# Tuning a minibinder against a DUF1643 protein

The target is a DUF1643 domain-containing protein from Bacillales.

Target sequence: MNTIKSTIHTEAIFSDDEQHRYLLKKTWDEKKPACTVITMYPHLDGILSLDLTTVLIFNQLANSDQYGAVYLVNLFSNIKTSENLKHIKEPFDKHTDIHLMKVISESDTVILAYGAYAK

Starting binder: WTRDEMQEQWAKEAAKANRVVIVQKEPQEPPSPNTTIIREPGVDVDDYTEEEDDEFELEGILQAIEVYNQ

Folding the sequences together gives this model.
Amino acid sequence: MNTIKSTIHTEAIFSDDEQHRYLLKKTWDEKKPACTVITMYPHLDGILSLDLTTVLIFNQLANSDQYGAVYLVNLFSNIKTSENLKHIKEPFDKHTDIHLMKVISESDTVILAYGAYAK
Amino acid sequence: WTRDEMQEQWAKEAAKANRVVIVQKEPQEPPSPNTTIIREPGVDVDDYTEEEDDEFELEGILQAIEVYNQ
Repeated sequence: MNTIKSTIHTEAIFSDDEQHRYLLKKTWDEKKPACTVITMYPHLDGILSLDLTTVLIFNQLANSDQYGAVYLVNLFSNIKTSENLKHIKEPFDKHTDIHLMKVISESDTVILAYGAYAK
Repeated sequence: WTRDEMQEQWAKEAAKANRVVIVQKEPQEPPSPNTTIIREPGVDVDDYTEEEDDEFELEGILQAIEVYNQ
């Protein structure tokens, strides 16, 4: 039997009304570089609850042994639900762009997964 | 700022990274020598939905990570 311990630090930054998530940051090895992943929309599950997309990205990065942090940011910081997609008043704001630029500048690797489908 | 202007700024900032991966349905020229373009797996069908877009983005992201896992 072998016991392995690990620590993951999670930070998430939301707007005051929690309609926007500007950043989800997970760090598990401060000695390794960070990877920024930019996708279209966040799905809000809270800081402890993770959507499937976030889990798979995290697991792939952690298993690669090349990275010690992931910065998950989105083109549209307004949190996607089936209801608010039809009536999104503010899909992004200036805070969205500020956090995007900051984490990109701090990362060794940037994955742009919003491509030409950003409309 | 328009969103097009912001995307240019993100692309310029991202080009400074050691590794850049762009996941998209239609490959285009990489903007820098550190950039890898990954064709998003899937189809050019008119019938996929926004939920399917999320699934395509995820598969492309996982492939991007796998490429650098070597």

All structures and effects described here are computed predictions, untested in the lab.

## The end of helix 2

What happens when Y68L replaces a binder tyrosine that only grazes target Q66 and Y67?

Prediction: The mutation is expected to enhance affinity greatly. L68 nestles against target Y67, T109 and I111, and its backbone hydrogen-bonds to Q66. Leucine probably fits this niche better than a broad ring. This variant becomes the template, the running best that new variants are built on and compared with.

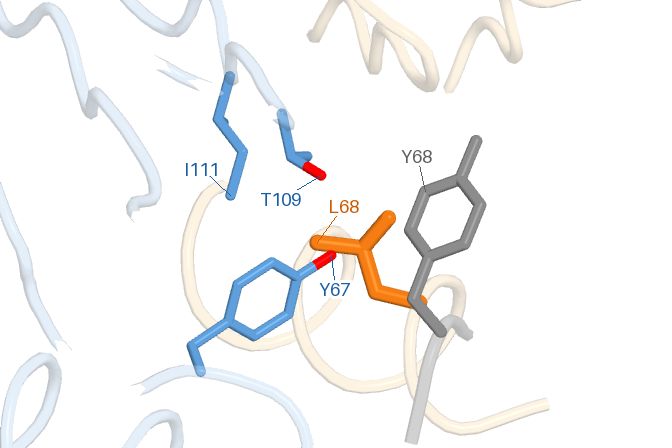
Y68L, with the old side chain gray, the new one orange, and target Y67, T109 and I111 blue. The close-ups each come from a single predicted structure, whose polar contacts are dashed; the text counts only contacts that most of the models share.

## Helix 1 and the paired strand

Binder W10 touches target L75, L100, M101 and I104, while E13 meets target M101, I104 and S105. What do W10L and E13L do?

Prediction: Predicted binding is improved, and both join the template. L10 keeps target L100 and I104 and reaches I38 and Y114; L13 retains only M101. Losing the bulky tryptophan may let the helix settle, though neither mutation is tested alone.

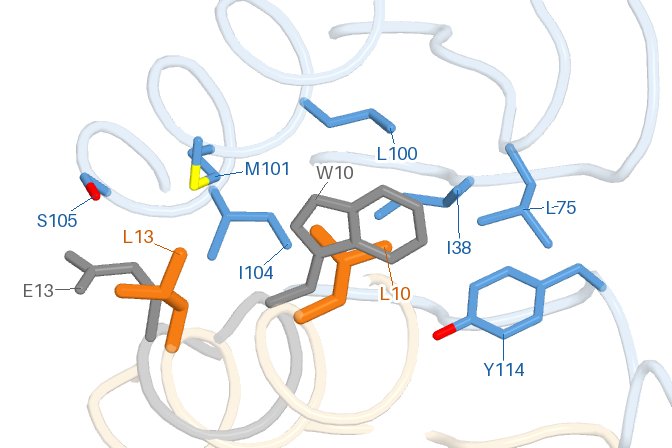
W10L and E13L near target I38, L100, M101, I104 and Y114.

Binder R3 forms a salt bridge with target D97, hydrogen-bonds to the L75 backbone and touches F76 and F92. Binder D4 meets target K119, and E57 meets target T39 and the M40 backbone. How do R3P, D4L and E57D fare?

Prediction: The set is computed to be unfavorable. P3 and L4 have no lasting contacts, and the shorter D57 hardly reaches the target. Lost polar anchors are a likely cause.

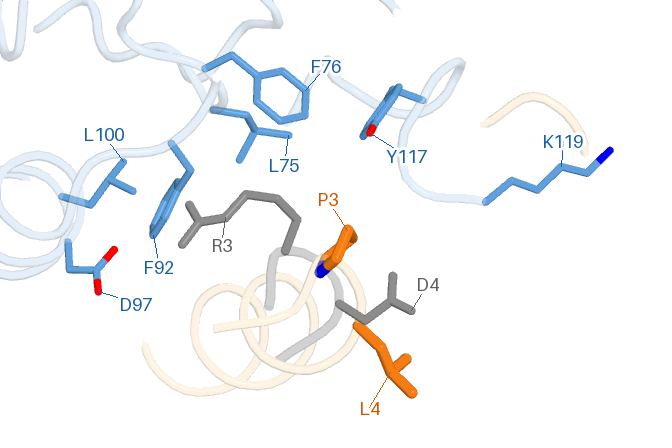
R3P and D4L near target L75, F92, D97 and K119.

Binder V23 pairs backbones with target L112 and touches A113, while Q24 skims target G115 and A116. What about V23Y with Q24L?

Prediction: They are predicted to destabilize the complex strongly. Y23 keeps the pairing but loses target A113, and L24 makes no stable contact. A ring may fit poorly here.

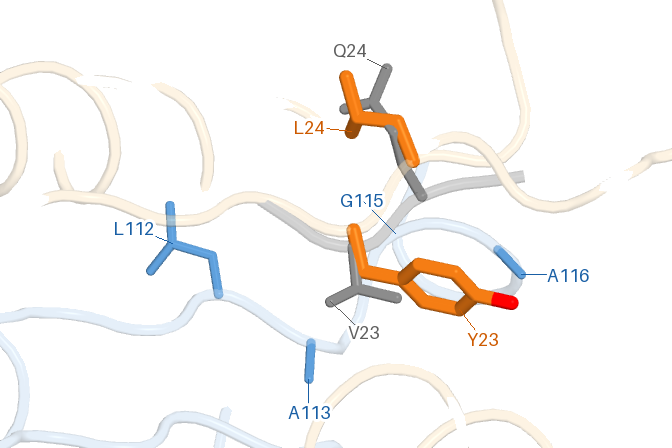
V23Y and Q24L near target L112, A113, G115 and A116.

Binder R3 holds target D97, A11 brushes target L112, and L58 lies against target T53 and I57. What follows from R3Y, A11Y and L58Y?

Prediction: Predicted binding is reduced. The binder shifts, with Y3 on target P91, Y114 and A118, Y11 on target L112, and Y58 on target L56. The missing salt bridge and added bulk could both contribute.

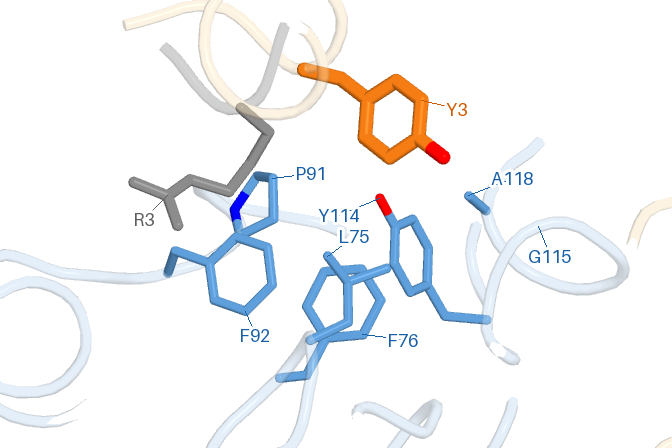
R3Y near target P91, F92, Y114 and A118.

Binder N18 hydrogen-bonds to target D108 through both backbone and side chain, D4 touches target K119, and V20 grazes target V110. How do D4Q, N18G and V20R compare?

Prediction: The combination is predicted to be highly deleterious. G18 keeps only the backbone bond, while Q4 and R20 make glancing contacts. Glycine may also loosen the loop leading into the strand.

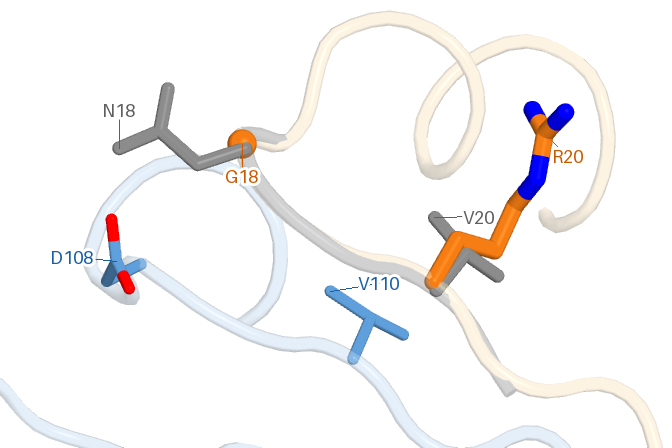
N18G and V20R beside target D108 and V110.

What if V23H and L58N replace the valine on target A113 and the leucine on target T53 and I57?

Prediction: They are expected to reduce affinity sharply. H23 loses target A113, while N58 hydrogen-bonds to target T53 and trades I57 for L56. The new bond probably cannot repay the lost hydrophobic packing.

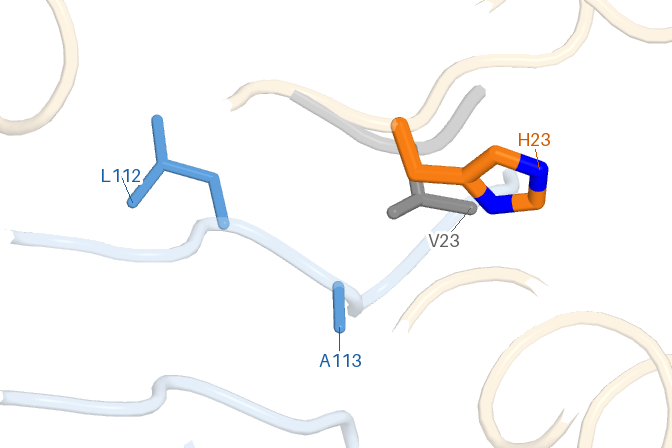
V23H beside target L112 and A113.

Binder R3 pairs with target D97, A17 skims target S107, D108 and V110, and L62 rests on target L56 and Q60. What do R3M, A17G and L62K bring?

Prediction: The result is computed to be very unfavorable. The binder changes position, M3 meets target Y114, G17 loses contact, and K62 gives up target L56 and the hydrogen bond to Q60. Both helices seem to lose their footing.

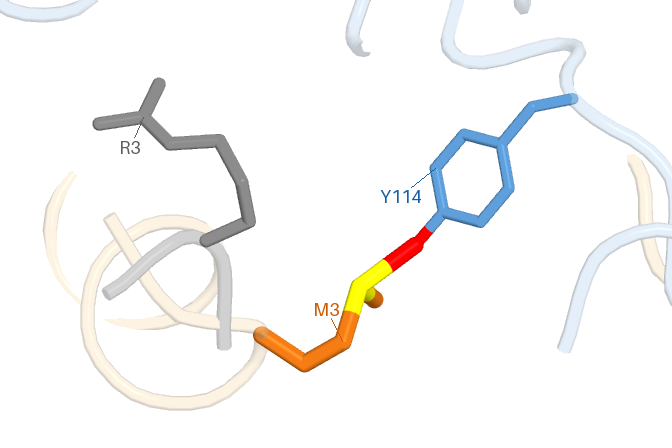
R3M near target Y114, with the old binder overlaid on the new pose.

Binder Q7 lies against target L75 and Y114. Does Q7K matter?

Prediction: It is predicted to be neutral and is not kept. K7 touches the same residues, presumably because both side chains offer a similar hydrocarbon stem.

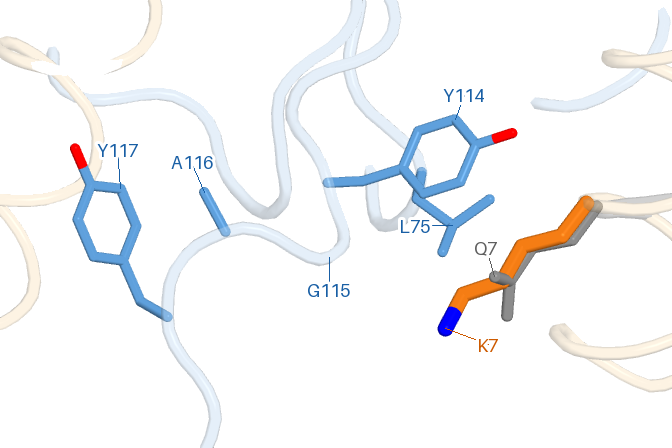
Q7K beside target L75 and Y114.

What does R3D alone do to the arginine's site at target L75, F76, F92 and D97?

Prediction: The charge reversal is predicted to destabilize the complex. D3 only brushes target F76 and A118, and binder M6 leaves target D97, L100 and M101. Aspartate cannot supply the salt bridge, which likely helps position the helix.

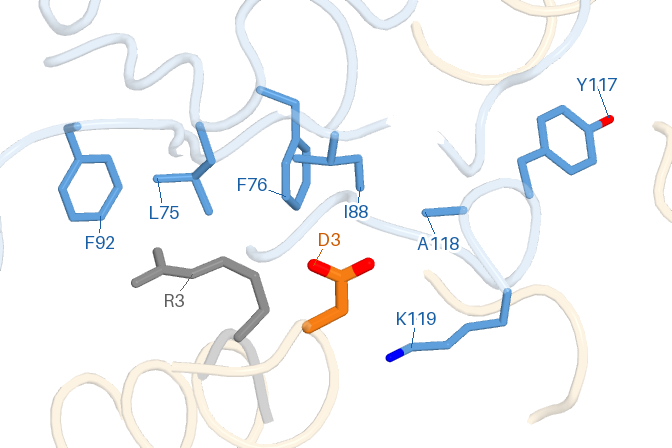
R3D near target L75, F76, F92 and A118.

## Helix 2's acidic stretch and the middle of the strand

Binder E50 lightly touches target K80 and L85. How does E50R fare?

Prediction: Predicted binding is essentially unchanged, so the template keeps E50. R50 hydrogen-bonds to the backbone of target S82, a bond that may offer little over those made with water.

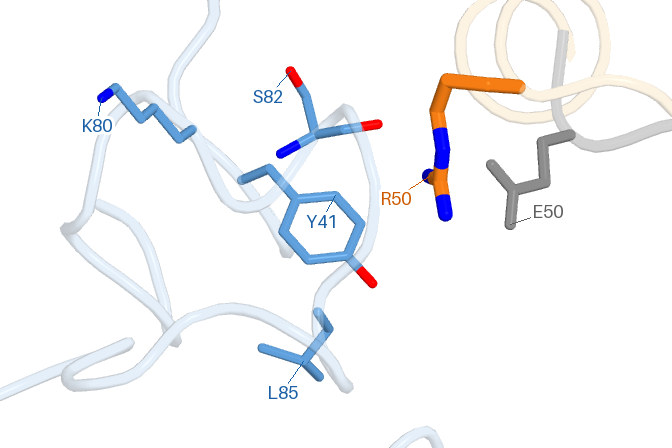
E50R near target K80, S82 and L85.

Binder V21 pairs backbones with target V110 and L112. What is the effect of V21W?

Prediction: Predicted binding is greatly reduced. W21 keeps the pairing and contacts target I111, but binder L68 loses target T109 and I111. Tryptophan apparently crowds helix 2 out of its niche.

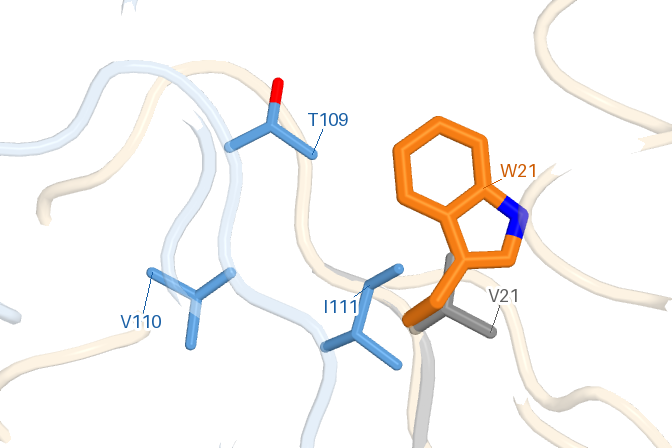
V21W beside target T109, V110 and I111.

## The two helical faces

Binder W1 grazes target F92 and D97, Q7 meets target L75 and Y114, and L13 touches target M101. What about W1M, Q7K and L13E together?

Prediction: The trio is computed to be favorable and enters the template. M1 skims target F92, K7 keeps the same partners, and the restored E13 spans target M101 and I104. Since Q7K alone appears neutral, the gain probably involves the other mutations.

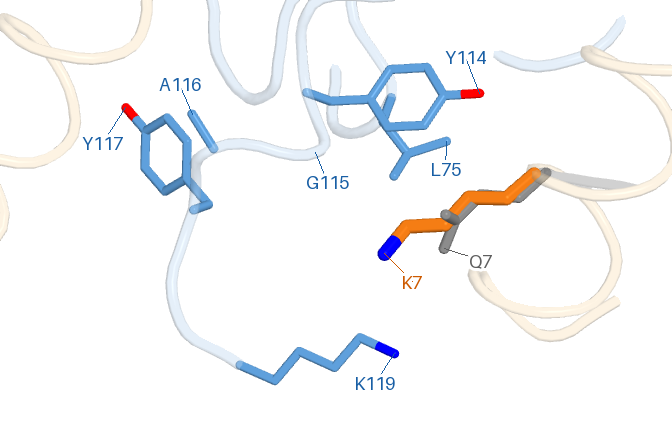
Q7K near target L75, Y114 and Y117.

Binder I61 sits among target V37, I57 and A113, K25 touches target A116, and Y48 brushes target Y117. How do K25T, Y48T and I61W fare?

Prediction: A large loss of affinity is expected. Both threonines make little or no contact. W61 adds target T39 and I111, but binder L62 and A64 lose target Q60 and I111, respectively, suggesting that the ring props the helix away.

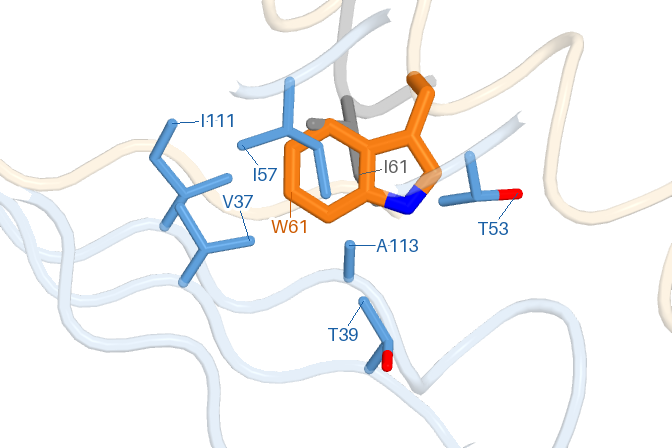
I61W among target V37, T39, I57, I111 and A113.

Binder M6 contacts target L75, D97 and L100, E13 meets target M101 and I104, and E40 touches target A116. What do M6I, E13I and E40F do?

Prediction: They are predicted to be deleterious. I13 adds target S105, but I6 trades target L75 and L100 for M101, and F40 disengages. Branched isoleucine may lack methionine's reach at position 6.

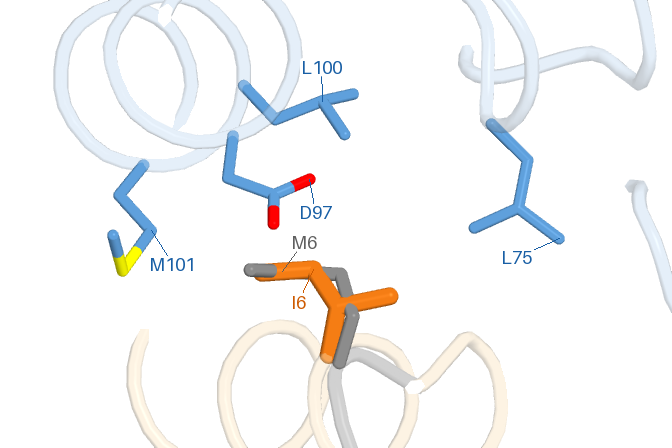
M6I near target L75, D97, L100 and M101.

## Around the ends of the strand

With binder E13 on target M101 and I104, A17 grazing the region around target D108, and V23 on target L112 and A113, what follows from E13Q, A17S and V23M?

Prediction: The variant is predicted to be neutral, and the template stands. Contacts at these positions change little. Unlike tyrosine and histidine, M23 preserves the contact with target A113, perhaps thanks to its flexibility.

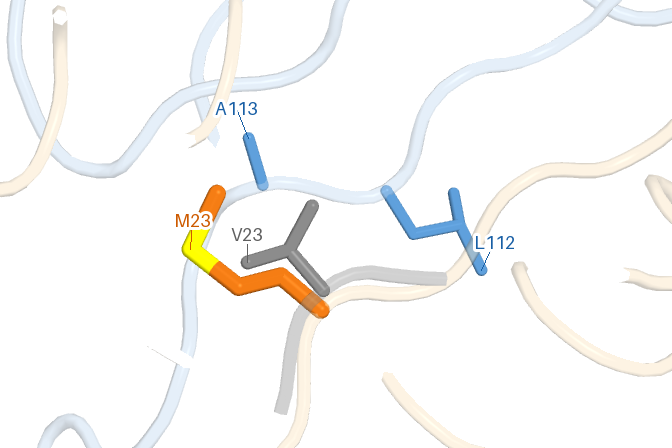
V23M beside target L112 and A113.

Binder Q9 scarcely reaches target M101, while K25 and E40 both touch target A116. How do Q9L, K25A and E40W compare?

Prediction: They are predicted to stabilize the complex, and all join the template. L9 rests on target M101, W40 only skims target G115 and A116, and binder A25 and V23 form backbone hydrogen bonds with target G115. Longer strand pairing and added hydrophobic contact are plausible reasons, though no single mutation can be credited.

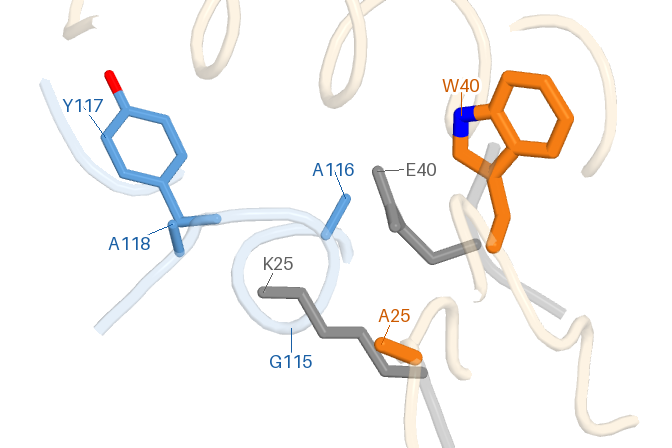
K25A and E40W near target G115 and A116.

Binder F56 makes only fleeting contact with target A116. What does F56V do?

Prediction: It is expected to reduce affinity. V56 has no lasting target contact, and binder Q24, P41 and E50 lose packing against target G115, A116 and K80, respectively. Direct contact explains little; the ring may support the binder's own fold.

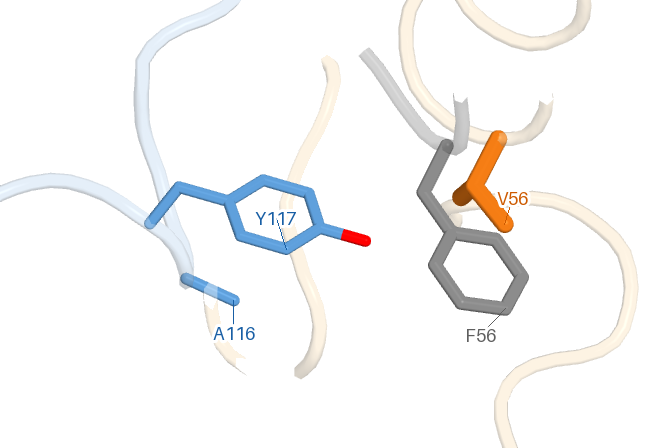
F56V near target A116 and Y117.

Binder E13 touches target M101, A14 faces target V110 and L112, and A25 pairs with target G115. What about E13I, A14I and A25H?

Prediction: The set is computed to be unfavorable. Both isoleucines gain target I104, but binder L10 loses target I38, L100 and Y114, and H25 swaps its backbone bond for contact with target A116. Extra bulk may lift helix 1.

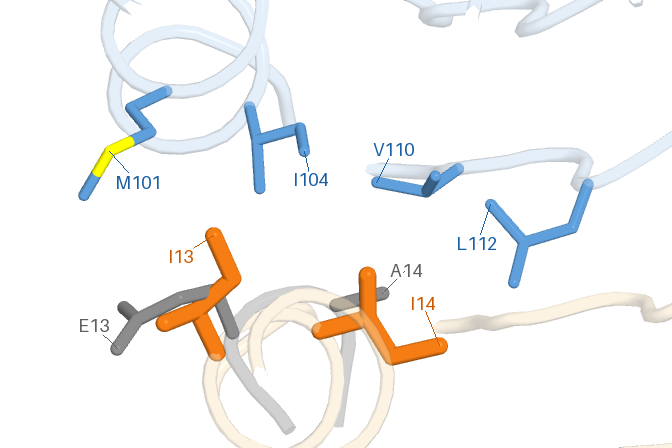
A14I and E13I near target M101, I104, V110 and L112.

## The whole interface

The best design carries W1M, Q7K, Q9L, W10L, K25A, E40W and Y68L. Its predicted binding is greatly improved over the start, and its interface is modelled with confidence.

Final binder: MTRDEMKELLAKEAAKANRVVIVQAEPQEPPSPNTTIIRWPGVDVDDYTEEEDDEFELEGILQAIEVLNQ

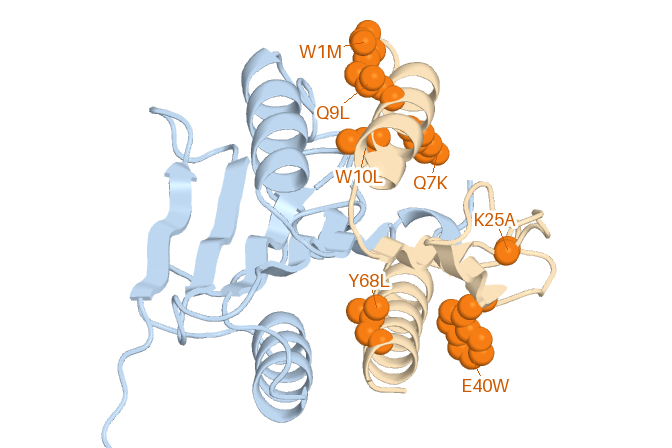
The final complex, with the target pale blue, the binder pale orange, and side chains that differ from the start as orange spheres.

The predictions favor a binder strand that pairs with target D108, V110, L112 and G115, flanked by two snug helices. Along that segment, they favor asparagine at 18, valine at 21, valine or methionine at 23, and alanine at 25.

On helix 1, they favor arginine at 3 for target D97, methionine at 6 and leucines at 9 and 10 for the patch around target L100 and M101, and a small residue at 14. On helix 2, they favor aliphatic side chains at 58, 61 and 62, phenylalanine at 56, and especially leucine at 68 against target Y67, T109 and I111. Binder positions 7 and 50 tolerate the charge changes tried.

The predictions disfavor rings at binder positions 21, 23 and 61, polar replacements at 58 and 62, and glycine just before the strand. The preferences at 3, 21, 56 and 68 rest on single mutations, while the others come from combinations and are less certain.